Interviewer: The binder covers a helix, a neighbouring strand and part of another helix on a RelE/ParE family toxin from an Erwiniaceae type II toxin-antitoxin system.

The target is: MTRATLSEEAELDLAEIREYSIGQFSRAIAKEYLSNMRQTMKRLADHPAIGEDKSNELWPGVRCFPYMSHGIYFIEVKDGIAVIGIIHQSRLPTVLLKRQPDA

The starting minibinder, 65 residues long, is: MSKKEQYKKVYEIRSKVRKAAGGFMSEEESEEADRKTAKVLKKYGLTLDKAIIEAKKLFGKSKHR

The predicted pose of the binder on its target:
């Protein structure tokens, strides 16, 4: 069984998105948006290759899949994917370079 | 009850769940962390997401990695 997991930084991205969506729309809309995003992550865990390769822009192995106004940035791991960031499409994904492992 | 003490508890609870999960959390593990966090917050009227964000700002130490 594949898994979709989130890094601590990706968890914070979700919290910011949820707070923003509740403030701008409603709890019901935010719940639906985040639930569908989680389902998309599960599909990516089963089929990581549908994500666009971003190795040249970021670092080797990073892929991106668009979901509504955000890009889901992830890497393939042994039993699925690890989501490393969820970045609004209006922002440059290069902000993720701060999250690249040093070693 | 100070807000800083509340945020420290939030950070510690979430750090414990994340460590038990191996650093990367599934949806189920995130929901567990959220449930435990909500119990700490229910007396103080703080939103879950704001508490998560503020706790990391105040007690997170990962600047140099």
């Amino acid at each position: 069984m594949t898994r979709a997991t989130l890094s601590e930084e990706a968890e914070l991205d979700l919290a910011e998105i949820r707070e923003y969506s509740i403030g701008q729309f409603s709890r019901a809309i935010a719940k639906e948006y985040l639930s569908n995003m989680r389902q998309t992550m599960k599909r990516l865990a089963d089929h990581p290759a549908i994500g666009e390769d971003k190795s040249n822009e970021l670092w080797p192995g990073v892929r991106c899949f668009p979901y509504m106004s955000h890009g889901i940035y992830f890497i393939e791991v042994k039993d699925g994917i690890a989501v490393i960031g969820i970045i609004h499409q209006s922002r440059l994904p290069t902000v993720l370079l701060k999250r690249q492992p040093d070693a | 009850m100070s807000k800083k003490e509340q945020y420290k508890k939030v950070y510690e609870i979430r750090s414990k769940v994340r460590k038990a999960a191996g650093g990367f959390m599934s949806e189920e593990e995130s929901e567990e962390a959220d449930r435990k966090t909500a119990k700490v917050l229910k007396k103080y009227g703080l939103t879950l997401d704001k508490a998560i964000i503020e706790a990391k700002k105040l007690f997170g130490k990962s600047k140099h990695r």

How are its mutants judged?

Designer: Each is compared with the incumbent, the best design so far. Every structure and every verdict on binding is computed, not measured.

Interviewer: What does E27D do?

Designer: Binder Glu27, in helix 2, rests against target Arg38 and forms a salt bridge with Lys42. Shortening it leaves predicted binding about the same, so glutamate stays. Aspartate pairs with both basic residues, suggesting that either acid suits this positive patch.

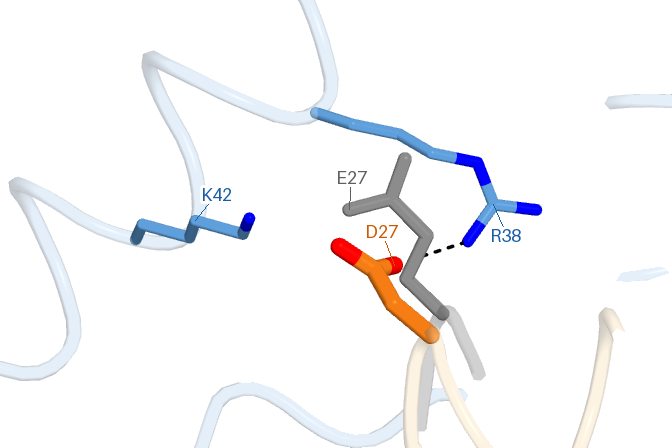
E27D beside target Arg38 and Lys42, with the old side chain gray, the new one orange and target residues blue. The close-ups each come from a single predicted structure, whose polar contacts are dashed; the discussion ignores those that don't recur across predictions.

Interviewer: And E29L+L48G+R65M?

Designer: Binder Glu29, in helix 2, pairs with target Arg3. Leu48 in helix 3 grazes target Arg18, and the binder's terminal Arg65 has no regular partner. This mutant is a far poorer predicted binder and is dropped. It cannot be placed reliably. Losing the salt bridge or loosening a helix with glycine could be responsible.

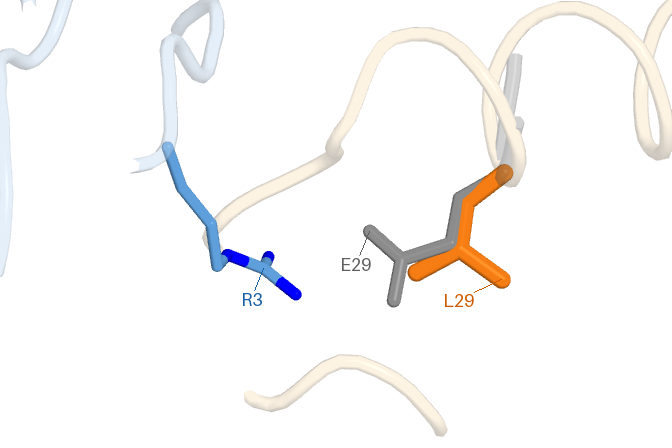
E29L near target Arg3, with the mutant laid onto the earlier pose.

Interviewer: What about K56F?

Designer: Binder Lys56, in helix 3, lies against target Leu12 and makes a salt bridge with Glu8. The mutation is expected to help and is kept. Phenylalanine touches both residues without the charge pairing, while binder Tyr11 gains a hydrogen bond to target Glu8. An uncharged side chain may sit more comfortably here.

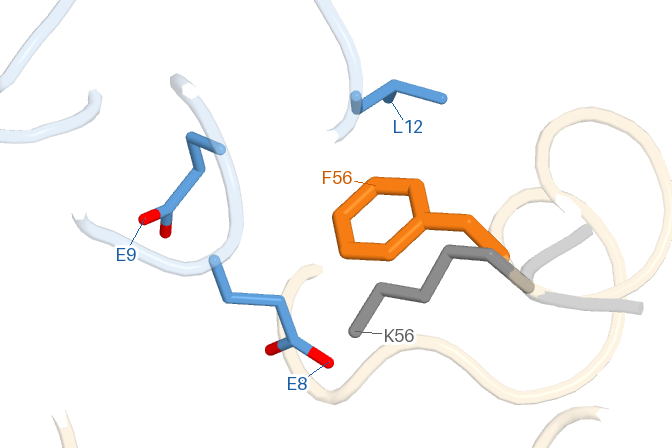
K56F with target Glu8, Glu9 and Leu12.

Interviewer: What if that position then takes F56S?

Designer: That removes the ring lying on target Glu8 and Leu12. By the model, binding is about as likely as before, and Phe56 stays. Serine still touches Leu12. The earlier gain therefore seems to owe more to removing lysine than to adding a ring.

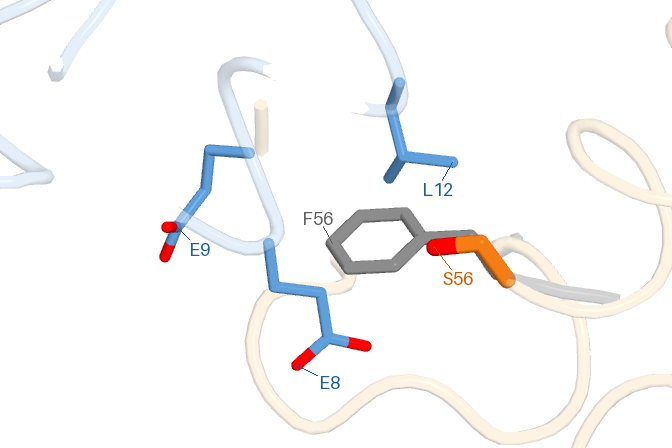
F56S with target Glu8, Glu9 and Leu12.

Interviewer: How does Y11F fare?

Designer: Binder Tyr11, in helix 1, donates that hydrogen bond to target Glu8. The mutant is less likely to bind, by the model, so tyrosine remains. Phenylalanine hardly reaches Glu8, which points to the hydroxyl as the useful part.

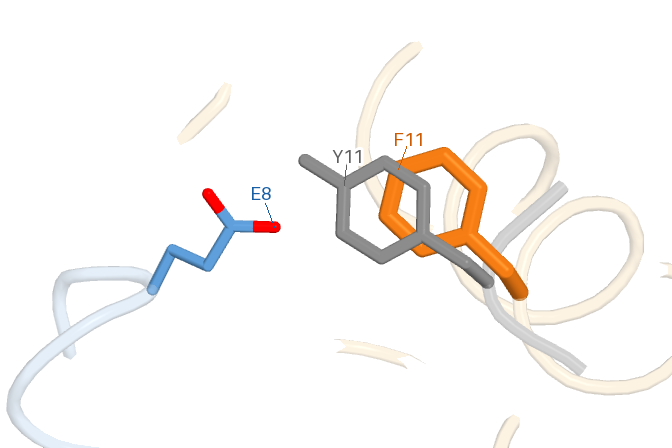
Y11F beside target Glu8.

Interviewer: What happens with K50E+E54Q+H64Y?

Designer: In binder helix 3, Lys50 brushes target Glu19. The binder's Glu54 and its tail residue His64 make no lasting contact. The combination is a better predicted binder and becomes the incumbent. Tyr64 hydrogen-bonds to target Trp59 and nestles against it, Ile75, Ile84 and Pro101, while binder Lys63 engages target Glu9 and Asp102. Anchoring the tail plausibly outweighs placing Glu50 near the like charge of target Glu19, though no mutation is tested alone.

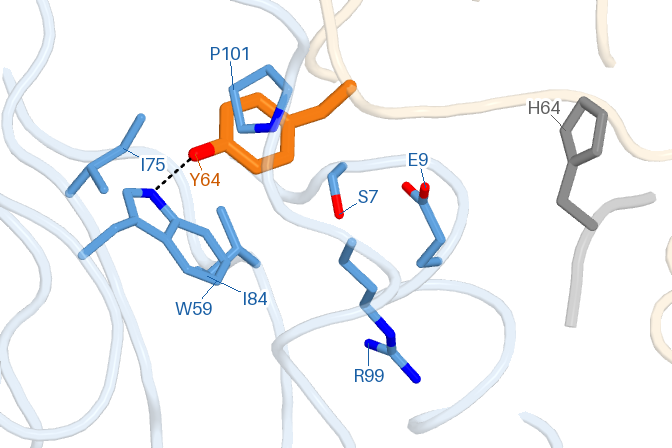
H64Y among target Ser7, Glu9, Trp59, Ile75, Ile84, Arg99 and Pro101, with the old binder laid onto the new pose.

Interviewer: And K9E?

Designer: Binder Lys9, in helix 1, has no consistent partner on the target. Reversing its charge is expected to help, and the mutation is carried forward. Glutamate finds no partner either, so the contacts do not explain the gain.

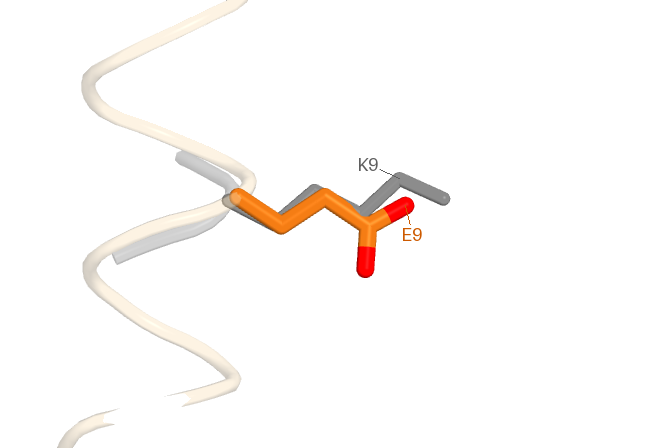
K9E, with no target residue close enough to draw.

Interviewer: What comes of E29Y+I53E?

Designer: Binder Glu29 pairs with target Arg3, and Ile53 in helix 3 sits on target Leu12, Ala15 and Glu16. The model makes this mutant far less likely to bind, and it is discarded. No dependable arrangement emerges. Putting an acid on a partly greasy, partly acidic surface may be costly, as may losing the salt bridge.

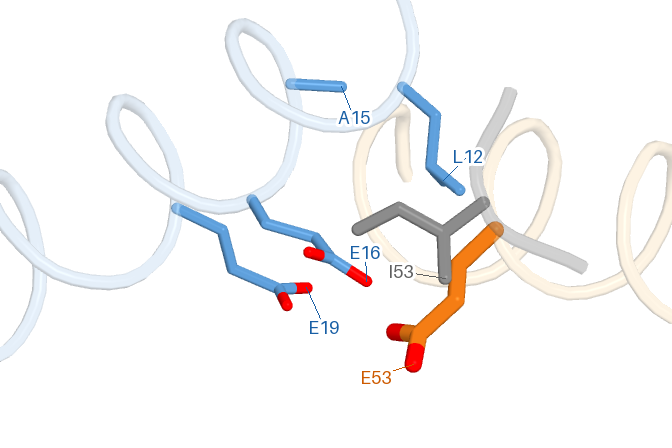
I53E near target Leu12, Ala15, Glu16 and Glu19, with the mutant laid onto the earlier pose.

Interviewer: How about S26T+D49F+I53V?

Designer: Binder loop residue Ser26 skims target Arg3, Ala4, Thr5 and Arg38. Asp49 in helix 3 touches target Ala15 and pairs with target Arg18, near the patch under binder Ile53. Together these mutations are expected to hurt badly, so the incumbent stands. The mutant's placement is uncertain. The missing acid is one suspect, and valine's shorter reach is another.

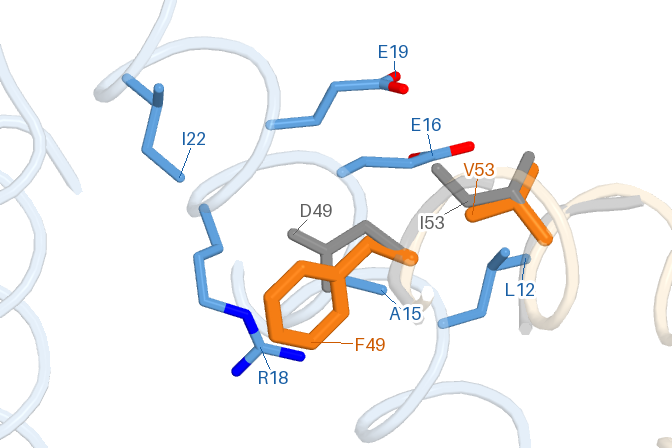
D49F+I53V near target Leu12, Ala15, Glu16, Arg18, Glu19 and Ile22, with the mutant laid onto the earlier pose.

Interviewer: What does D49E+Y64F give?

Designer: Binder Asp49 holds its salt bridge to target Arg18, and in the incumbent Tyr64 leans on target Ile84 and Pro101. The result is a better predicted binder, and both mutations are kept. Glu49 preserves the bridge and touches target Glu19. Phe64 retains the tyrosine's contacts and adds target Ser7, Trp59 and Arg99. A better seated ring, a longer acid or both could account for the gain.

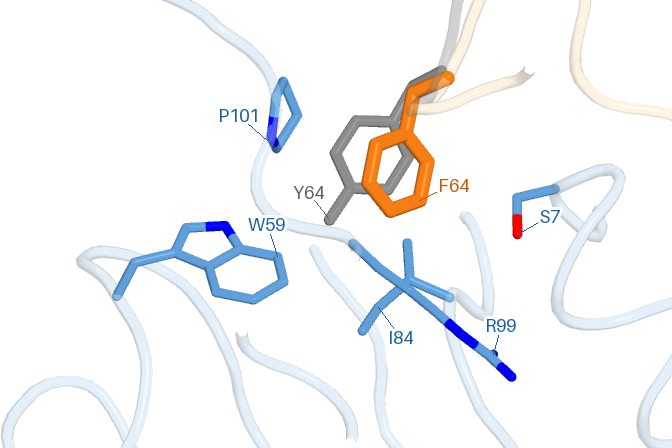
Y64F among target Ser7, Trp59, Ile84, Arg99 and Pro101.

Interviewer: And S26H+E27I+E49L?

Designer: Binder Ser26 only skims the target, whereas Glu27 and Glu49 pair with target Lys42 and Arg18, respectively. This mutant is much less likely to bind, by the model, and is set aside. His26 hydrogen-bonds to target Arg3, Ile27 settles between the target's strand and helix, and Leu49 touches target Glu16 and Glu19. Yet both salt bridges vanish, along with that of binder Glu29. The new contacts apparently cannot replace them.

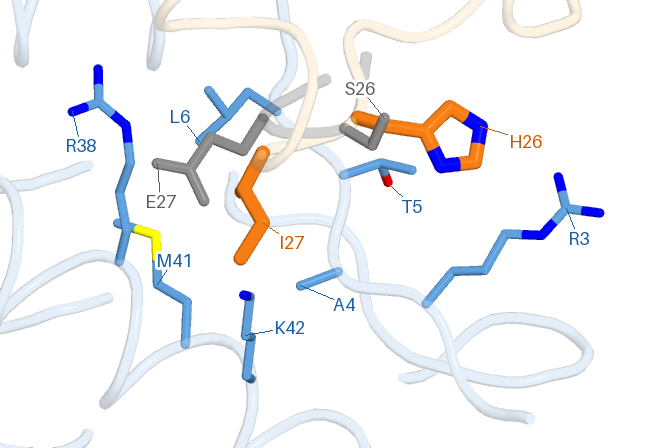
S26H+E27I with target Arg3, Ala4, Thr5, Leu6, Arg38, Met41 and Lys42.

Interviewer: What about A21W?

Designer: Binder Ala21, in helix 1, has only glancing contact with target Arg3. Tryptophan is expected to hurt greatly, so alanine stays. There is no trustworthy complex to inspect, but so large a ring may crowd the interface or disturb the binder's adjoining loop.

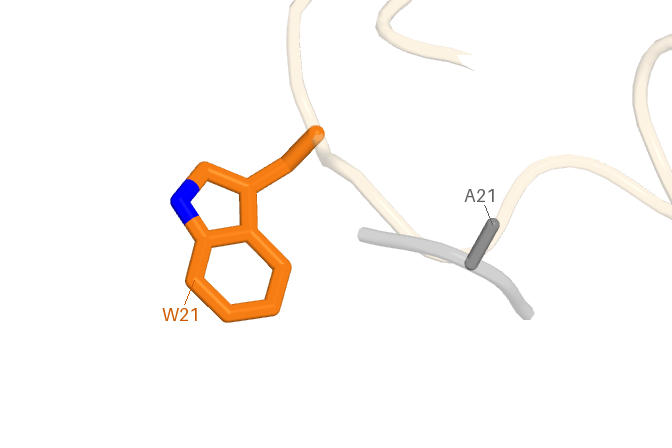
A21W laid onto the earlier pose, with no target residue close enough to draw.

Interviewer: How does R18F compare?

Designer: The binder's own Arg18, in helix 1, hydrogen-bonds to the backbone of target Leu6 and lies against Glu8. The mutant is a poorer predicted binder and is not kept. The ring touches target Ser7, Glu8 and Glu11 but cannot donate that bond, and the binder's tail loses its hydrogen bonds to target Glu9. Those polar links probably matter more than the added packing.

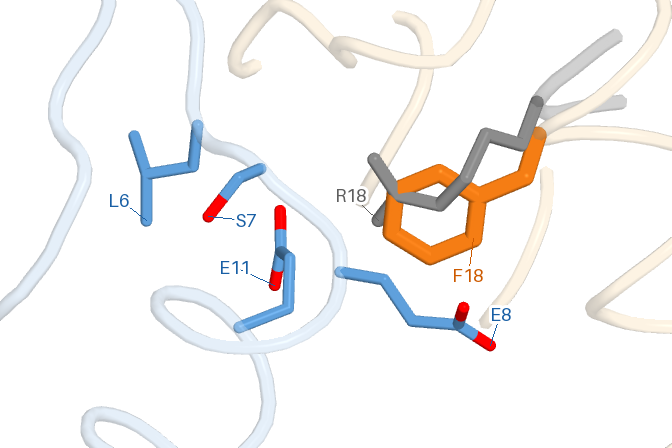
R18F with target Leu6, Ser7, Glu8 and Glu11.

Interviewer: And E29D?

Designer: This shortens the binder acid paired with target Arg3. It is expected to make little difference, and Glu29 remains. Aspartate keeps the salt bridge, suggesting that length is not critical here.

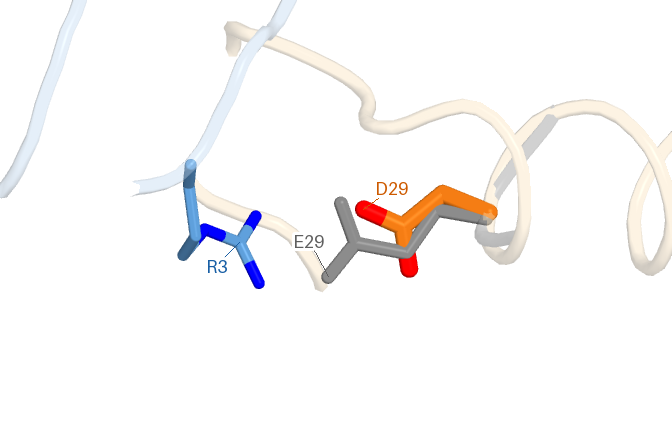
E29D beside target Arg3.

Interviewer: What happens with M25Y+S26D?

Designer: In the binder's loop, Met25 shares a backbone hydrogen bond with target Leu6, and Ser26 lightly touches the same strand and target Arg38. The pair makes a much poorer predicted binder, leaving the incumbent in place. Tyr25 keeps the backbone bond and touches target Glu11, and Asp26 gains a salt bridge to target Arg3, so local contacts do not explain the drop. Changes in the tail may contribute: binder Ser62 loses packing against target Glu8 and Glu9, and Phe64 leaves target Trp59.

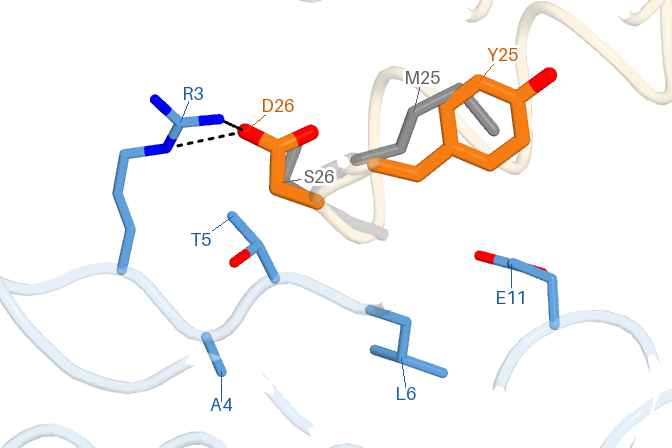
M25Y+S26D with target Arg3, Ala4, Thr5, Leu6 and Glu11.

Interviewer: What about R18A+E27K+E29R?

Designer: Binder Arg18 bonds to the backbone of target Leu6, while Glu27 and Glu29 pair with target Lys42 and Arg3. By the model, binding becomes far less likely, and the mutant is rejected. It finds no convincing position. Plausibly the new positive charges repel the target's basic residues, while alanine gives up the hydrogen bond.

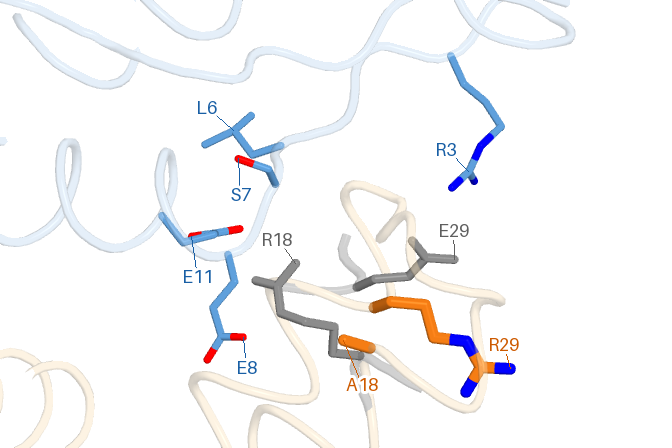
R18A+E29R near target Arg3, Leu6, Ser7, Glu8 and Glu11, with the mutant laid onto the earlier pose.

Interviewer: Which design comes out best overall?

Designer: The one carrying K9E+D49E+K50E+E54Q+K56F+H64F. It is a far better predicted binder than the start, with a confidently modelled interface.

Its sequence is: MSKKEQYKEVYEIRSKVRKAAGGFMSEEESEEADRKTAKVLKKYGLTLEEAIIQAFKLFGKSKFR

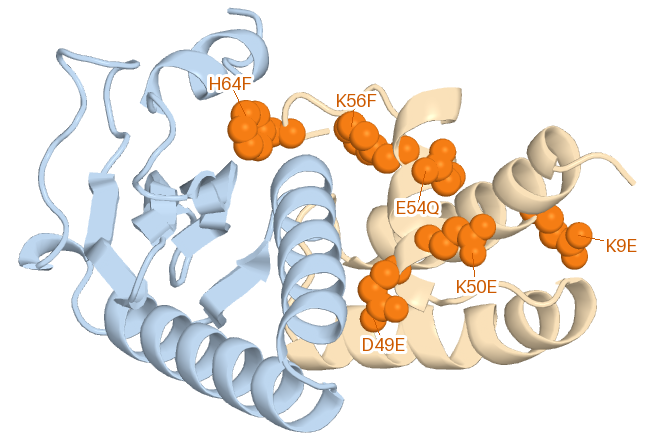
The whole final complex, with the target pale blue, the binder pale orange and side chains that differ from the start as orange spheres.

Interviewer: So what does this target want from a binder?

Designer: The predictions favor acids at binder positions 27, 29 and 49, facing target Lys42, Arg3 and Arg18. Either aspartate or glutamate makes those bridges. They also favor hydrogen-bond donors at binder positions 11 and 18, tyrosine for target Glu8 and arginine for the backbone of target Leu6.

For packing, the favored design puts Ile53 over target Leu12 and Ala15, an uncharged residue at 56, and an aromatic ring at 64 against target Trp59, Ile84 and Pro101. Binder Phe24 and the Met25 backbone hold the target's strand around Leu6.

The predictions argue against a bulky residue at binder position 21, and against phenylalanine at 11 or 18. Removing the three bridging acids or altering binder Ser26 or Ile53 also looks risky, although that evidence comes only from combined mutations.